The target was a putative 4-hydroxy-4-methyl-2-oxoglutarate aldolase from Microbacterium.

Target sequence: MDRLGSPDAGISTVWPGARLVGTALTVLTAAGDNQIVHAALDVAKPGEIIVINGFGDRTRALIGDLIAERALSLGIAGFVIDGCVRDAEAIEEVGMPVFARGVTPAGPYKNGPGEIGGPVAIGGVAVTTGDVVIGDADGIAFIPRSRLEVVAALAERKLADEAAKRAQIRDGAR

Starting minibinder sequence: MRFKFSEEELEKIYKKAYELWMKYGAKEGLKKFKEELEKTLSKEAYEYLKELFKEENEDGQEEFFLLAVMYPLAKRELEQ

Predicted structure:
Amino acid sequence: MDRLGSPDAGISTVWPGARLVGTALTVLTAAGDNQIVHAALDVAKPGEIIVINGFGDRTRALIGDLIAERALSLGIAGFVIDGCVRDAEAIEEVGMPVFARGVTPAGPYKNGPGEIGGPVAIGGVAVTTGDVVIGDADGIAFIPRSRLEVVAALAERKLADEAAKRAQIRDGAR
Amino acid sequence: MRFKFSEEELEKIYKKAYELWMKYGAKEGLKKFKEELEKTLSKEAYEYLKELFKEENEDGQEEFFLLAVMYPLAKRELEQ
Repeated sequence: MDRLGSPDAGISTVWPGARLVGTALTVLTAAGDNQIVHAALDVAKPGEIIVINGFGDRTRALIGDLIAERALSLGIAGFVIDGCVRDAEAIEEVGMPVFARGVTPAGPYKNGPGEIGGPVAIGGVAVTTGDVVIGDADGIAFIPRSRLEVVAALAERKLADEAAKRAQIRDGAR
Repeated sequence: MRFKFSEEELEKIYKKAYELWMKYGAKEGLKKFKEELEKTLSKEAYEYLKELFKEENEDGQEEFFLLAVMYPLAKRELEQ
């Protein structure tokens, strides 16, 4: 995670202990506007993480506890938001992992426009739908689809090849 | 004479990694992952995995743990 694309340190958990792993569904909003976020929930699949480019707007929250609660009921694995949220304590009670630039009480505009599924930038990192997202208290990483074969091969090699390596290292261990 | 995890055992390893990372995070999750695998795997599979961990320092063990967390997601995406 640390060796792959990581956004700047300004995007972090909104409640202690939030962790997420899943696949990105990318969302582009107008600044401070969440019309398209509602539409994204209409099409999101269980296990997806809603990754929102909100242009870093700090003046209005893009989600709060009601959207988090709906997302949990849909099996959404979390949110990563280049923008702000509200209701951080209630979001923690819901248990929805959320990473954001900050918390603000002001509610969003609901005018649009927006886009679902296109490439977005999150904290200076390009993200496309289907990228793997993993995040914890130390930060977030996006693993692009082009590198997923490498991830899978490394995991398989760790589990499958060690017996062969051990058998062949008989002379070197002394 | 190489040891080979069955598909069933691999599934258990990956599922346990995900659960423990989600609940405890990287450091505590790894500690519990090593403890829980003894209960989860056959004796032969567990002994093999123990030898894998002995060959890695703590950073390598954490890297393996993280790879195990991500693997099912990566495979699913590659199959689409």

All structures were computer models, and every effect on binding was predicted from them rather than measured.

The first design, p.Glu56Met/p.Glu63Val/p.Met70Asp, was a far poorer predicted binder than the start and could not be placed reliably on the target. Binder Glu56 and Glu63 had formed salt bridges with target Lys158 and Arg3, while Met70, in binder helix 4, had rested against target Ile134, Ile143 and Val151. A carboxylate probably suited that hydrophobic patch badly, but its effect could not be separated from the loss of the salt bridges.

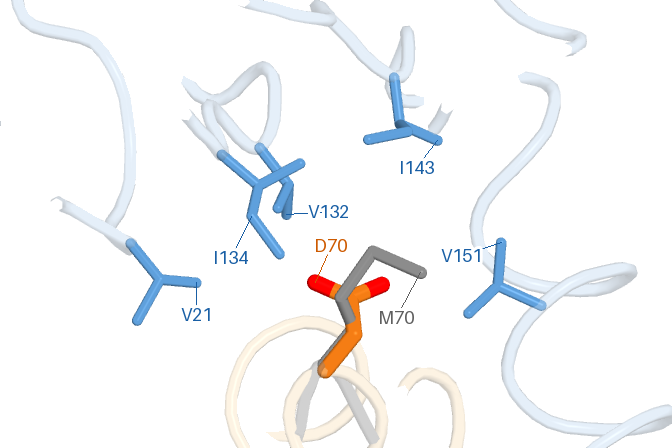
The p.Met70Asp edit overlaid on the earlier pose, with the old side chain gray, the new one orange, and target Val21, Val132, Ile134, Ile143 and Val151 blue. The close-ups each come from a single predicted structure, whose polar contacts are dashed; only those that persist from model to model count as bonds in the text.

With p.Tyr14Glu, predicted affinity fell below that of the start. Tyr14, in binder helix 1, had leaned on target Leu159, and a charged glutamate presumably covered that leucine less well than a ring. The new binding mode was uncertain.

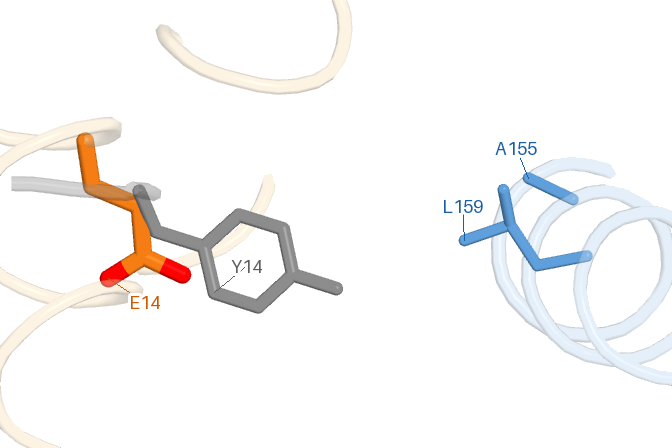
The p.Tyr14Glu edit beside target Ala155 and Leu159.

The combination p.Lys23Tyr/p.Leu67Val/p.Glu77Ile was predicted to impair binding and gave no dependable complex. In the starting binder, Lys23 had made a backbone hydrogen bond with target Arg19, and Leu67 had contacted target Val151, Leu154 and Ala155. Binder Glu77 had formed a salt bridge with target Arg145, which isoleucine could not supply. Any of these edits could have contributed.

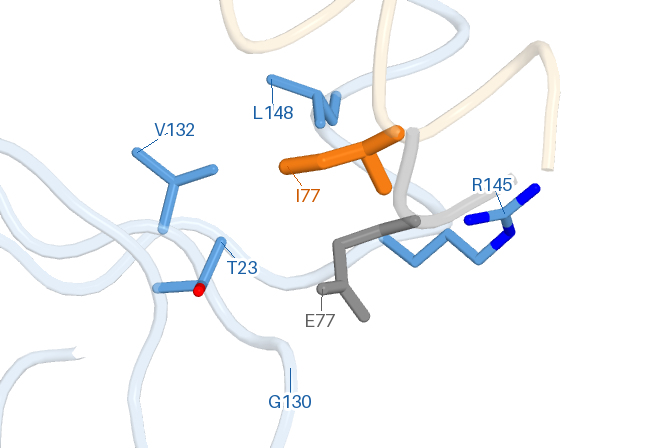
The p.Glu77Ile edit with target Thr23, Gly130, Val132, Arg145 and Leu148.

After p.Phe3Trp, predicted affinity was essentially unchanged. Neither aromatic residue made lasting contact with the target from this binder loop. Elsewhere, binder Leu73 picked up target Val132, but the edit was not kept.

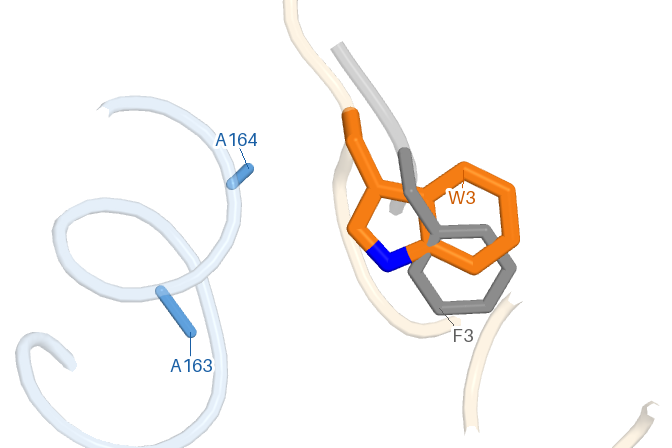
The p.Phe3Trp edit with target Ala163 and Ala164.

The modelled interface deteriorated sharply with p.Met22Asp/p.Gly25Glu/p.Glu77Arg, leaving the binder's position unresolved. Binder Met22 had lain against target Arg19, which binder Gly25 only grazed from a loop. Arginine at binder position 77 replaced the acidic partner of target Arg145 with a like charge, a plausible penalty that this design did not isolate.

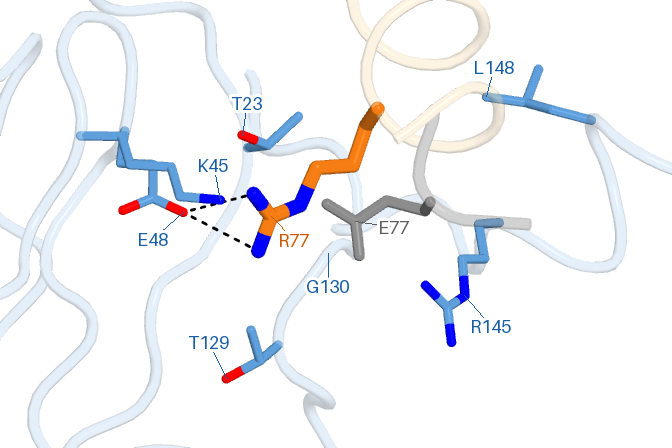
The p.Glu77Arg edit with target Thr23, Lys45, Glu48, Thr129, Gly130, Arg145 and Leu148.

The p.Phe64Tyr design was a poorer predicted binder than the start. Phe64, in binder helix 4, had nestled against target Lys158 and Leu159. The added hydroxyl may have been hard to accommodate against their nonpolar carbons, though there was no trustworthy model of the complex to confirm it.

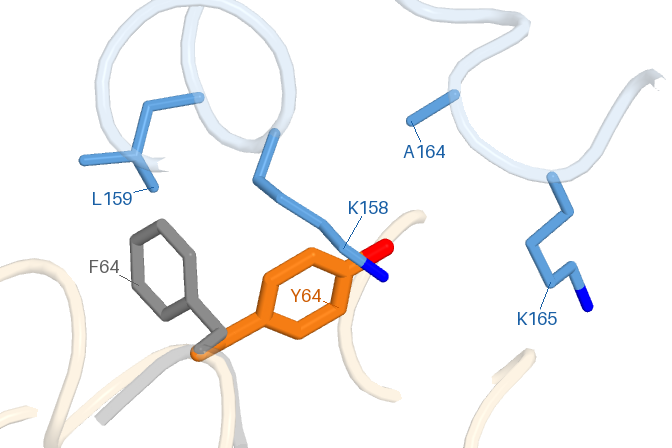
The p.Phe64Tyr edit beside target Lys158, Leu159, Ala164 and Lys165.

On its own, p.Met22Asp made predicted affinity fall steeply, and no clear binding mode emerged. Near the end of binder helix 1, Met22 had both packed against target Arg19 and made a backbone hydrogen bond with it. Aspartate might seem a natural partner for arginine, but methionine's long nonpolar chain apparently mattered more than an opposite charge.

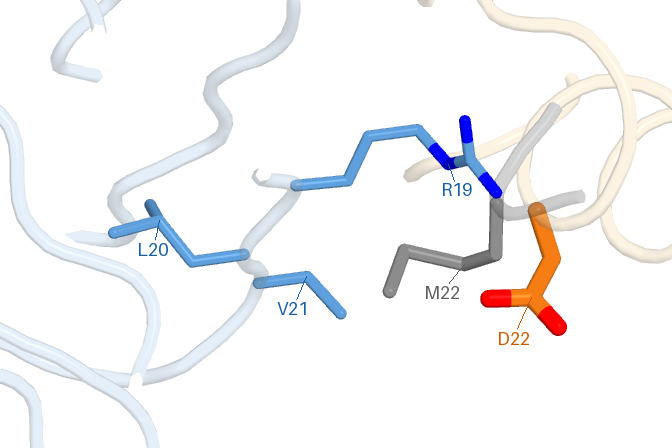
The p.Met22Asp edit with target Arg19, Leu20 and Val21.

Next, p.Leu10Phe was predicted to impair binding. Leu10, in binder helix 1, had been one of several residues surrounding target Leu159. The larger, stiffer ring may have crowded that cluster, although its placement could not be established.

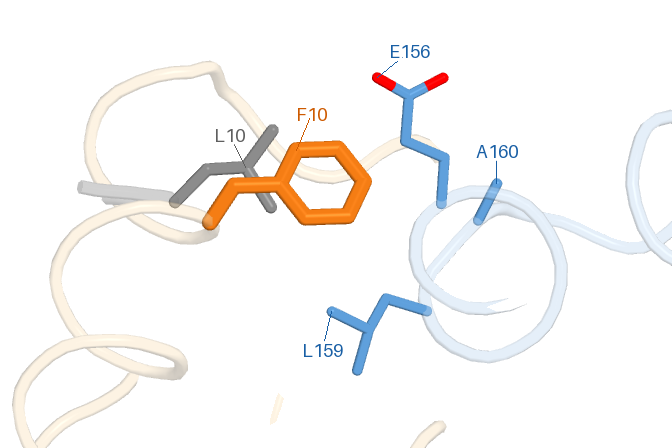
The p.Leu10Phe edit near target Glu156, Leu159 and Ala160.

Introducing p.Ala74Glu produced a much poorer predicted binder with no settled orientation. Ala74, in binder helix 4, had sat against target Leu148. Glutamate was probably too large and too polar for that spot.

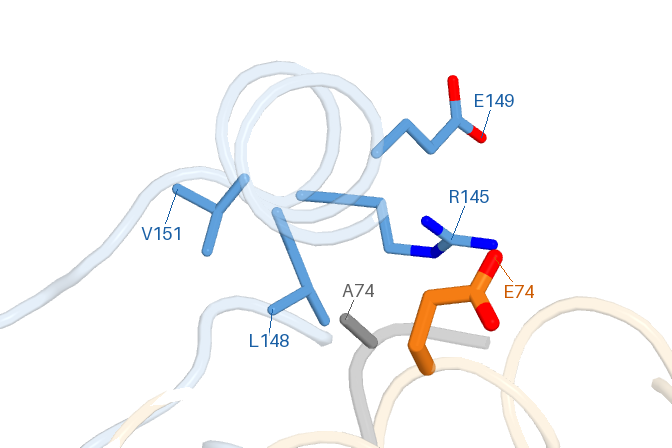
The p.Ala74Glu edit with target Arg145, Leu148, Glu149 and Val151.

The modelled interface deteriorated with p.Leu67Thr, and its geometry became uncertain. Binder Leu67 had reached Val151, Leu154 and Ala155 on a target helix. Threonine, like the valine tried earlier, is shorter and branches near the backbone, so it may have both underfilled the site and suited the binder helix less well.

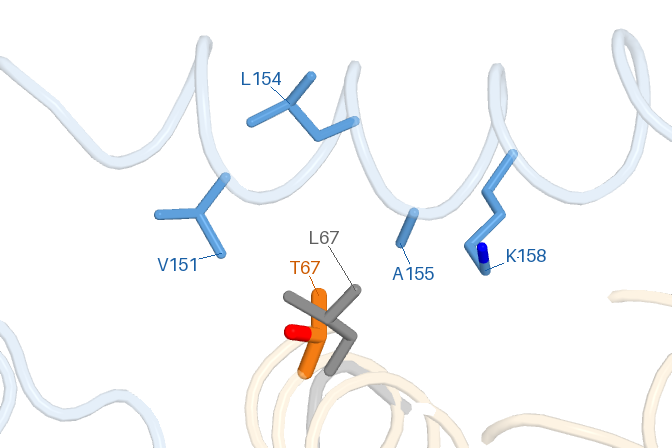
The p.Leu67Thr edit with target Val151, Leu154, Ala155 and Lys158.

Predicted affinity fell a long way with p.Val69Ala, which yielded no convincing complex. Val69, in binder helix 4, had touched target Val21, and removing two methyl groups presumably left a gap in the hydrophobic packing. The start remained the best design so far.

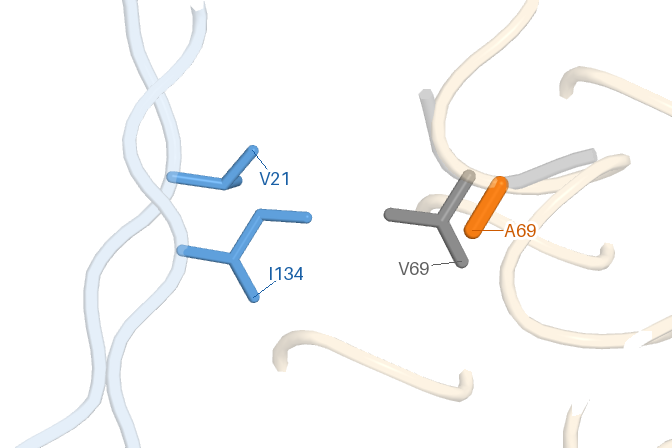
The p.Val69Ala edit beside target Val21 and Ile134.

The edit p.Tyr71His was predicted to improve binding greatly and was carried forward. From binder helix 4, histidine kept tyrosine's contacts with target Ala152, Ala155 and Glu156, including the hydrogen bond to Glu156, so these did not explain the gain. Elsewhere, target Lys158 gained a backbone hydrogen bond with binder Leu52 and packing from binder Glu56. The smaller ring may have let the binder settle more snugly against this helix.

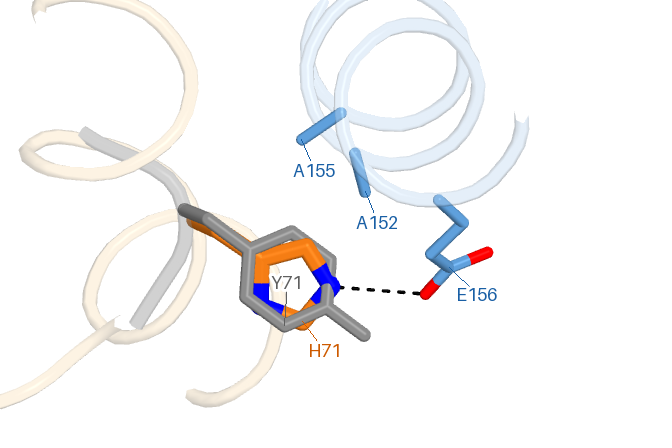
The p.Tyr71His edit with target Ala152, Ala155 and Glu156.

Added to the His71 design, p.Phe5Val/p.Lys23Tyr/p.Glu55Ser gave a far poorer predicted binder. Binder position 5 lost its hold on target Leu159, and position 55, in helix 3, lost a salt bridge with target Lys158. Binder Leu52 also let go of both target residues, and binder Tyr48 traded a hydrogen bond to the backbone of target Ala160 for contact with Leu159. Binder Tyr23 made a backbone hydrogen bond with target Arg19, which the lysine had only brushed in the His71 design, but this apparently did not compensate.

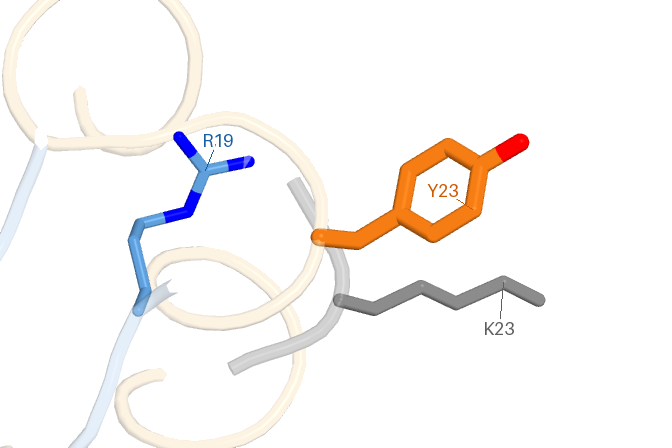
The p.Lys23Tyr edit beside target Arg19.

With p.Trp21Asn/p.Leu52Asp/p.Met70Ile, the modelled interface deteriorated severely relative to the His71 design. Trp21, in binder helix 1, had covered target Arg19, Leu20, Val21, Ile134 and Gly135, a surface that asparagine scarcely reached. Binder Asp52 gained a salt bridge with target Lys158 but gave up leucine's packing and backbone hydrogen bond. Binder Ile70 kept target Val132 and Val151 while losing Ile134 and Ile143. All three edits thinned the nonpolar contact, and none could be blamed alone.

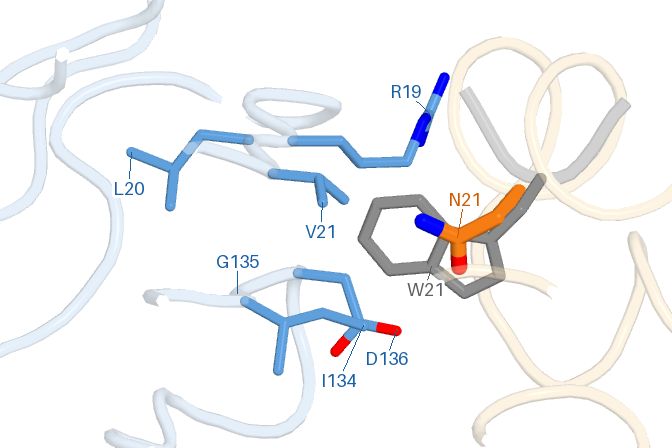
The p.Trp21Asn edit with target Arg19, Leu20, Val21, Ile134, Gly135 and Asp136.

Predicted affinity rose with p.Trp21Phe, which joined His71 in the best design so far. Phenylalanine covered a narrower patch than tryptophan, keeping target Ile134 and Gly135 and adding Asp136. Binder Met22 also gained packing against target Arg19, binder Ala26 a backbone hydrogen bond with target Asp136, and binder Glu63 a salt bridge with target Arg3. A smaller aromatic ring may have preserved the hydrophobic contact while letting its neighbours approach.

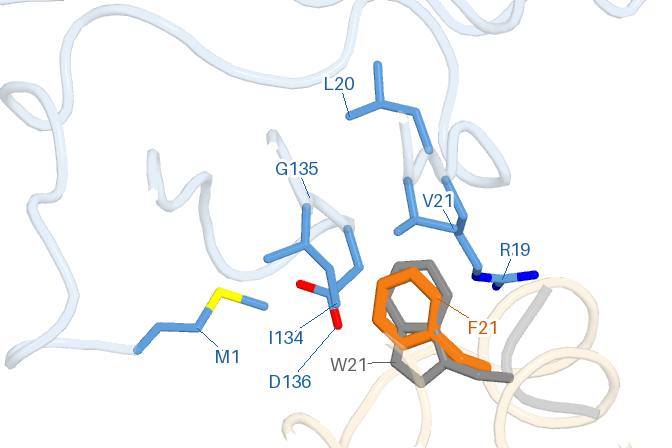
The p.Trp21Phe edit with target Met1, Arg19, Leu20, Val21, Ile134, Gly135 and Asp136.

On that background, p.Leu52Ala was predicted to impair binding and was dropped. Leu52, in binder helix 3, had packed against target Lys158 and Leu159, with a backbone hydrogen bond to the lysine. Alanine touched only target Glu162, suggesting that the position needed a longer nonpolar side chain.

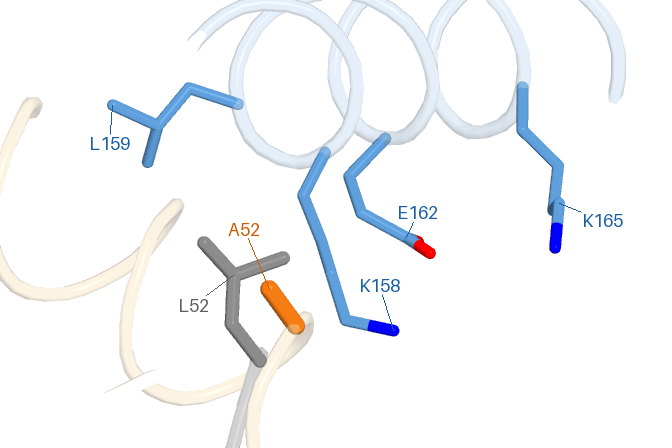
The p.Leu52Ala edit near target Lys158, Leu159, Glu162 and Lys165.

The p.Met1Ser/p.Ala68Leu/p.Leu73Val design was a better predicted binder than the best design so far, and all three edits were kept. Binder position 1 had no stable target contact before or after. In binder helix 4, Ala68 had only skimmed target Ala155, whereas Leu68 reached target Leu159. Binder Val73 retained target Gly22 but released Thr23 and Val132. Elsewhere, binder Glu77 added packing against target Gly130 and Arg145, binder Leu67 exchanged target Val151 for Lys158, and binder Ile13 and Phe21 lost target Leu159 and Gly135, respectively. The new leucine contact plausibly helped, but no design tested it alone.

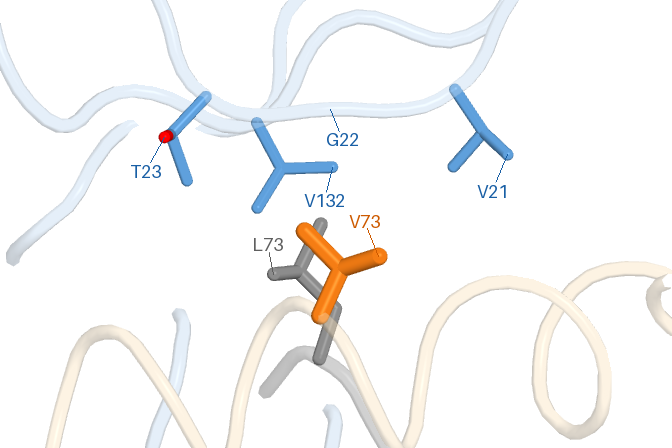
The p.Leu73Val edit with target Val21, Gly22, Thr23 and Val132.

The best design overall carried p.Met1Ser/p.Trp21Phe/p.Ala68Leu/p.Tyr71His/p.Leu73Val. It was a far better predicted binder than the start, and its interface was modelled with confidence.

Final sequence: SRFKFSEEELEKIYKKAYELFMKYGAKEGLKKFKEELEKTLSKEAYEYLKELFKEENEDGQEEFFLLLVMHPVAKRELEQ

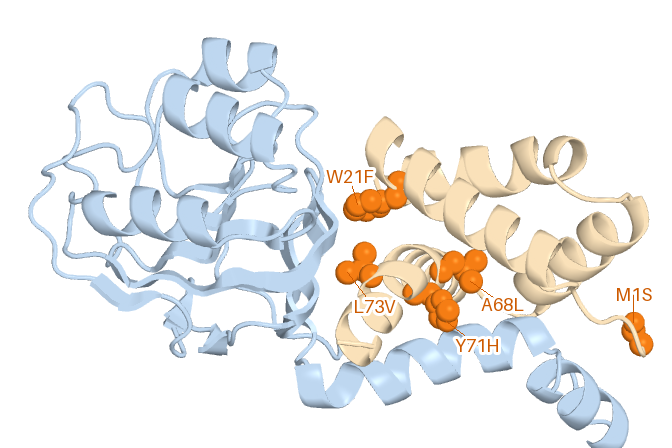
The final complex, with the target pale blue, the binder pale orange and side chains that differ from the start as orange spheres.

The predictions favored a binder that covered two largely nonpolar areas of the target. On the helical side, binder Phe5, Leu10, Tyr14, Leu52, Phe64 and Leu68 enclosed target Leu159, binder Leu67 met target Leu154 and Ala155, and the small binder Ala74 fitted against target Leu148. On the strands, binder Phe21, Val69 and Met70 together covered target Val21, Val132, Ile134 and Ile143, with binder Met22 alongside on target Arg19 and Leu20. Smaller rings were preferred at two binder positions: phenylalanine at 21, and at 71 a histidine that still hydrogen-bonded to target Glu156. Salt bridges joined binder Glu56, Lys75 and Glu77 to target Lys158, Glu156 and Arg145, respectively, though none was tested alone.

The predictions disfavored acidic residues at binder positions 14, 22 and 74, shorter side chains at 52, 67 and 69, a ring at 10 and an added hydroxyl at 64. Beside target Arg19 and Lys158, they favored designs that kept well-fitted nonpolar side chains over those that swapped them for an opposite charge.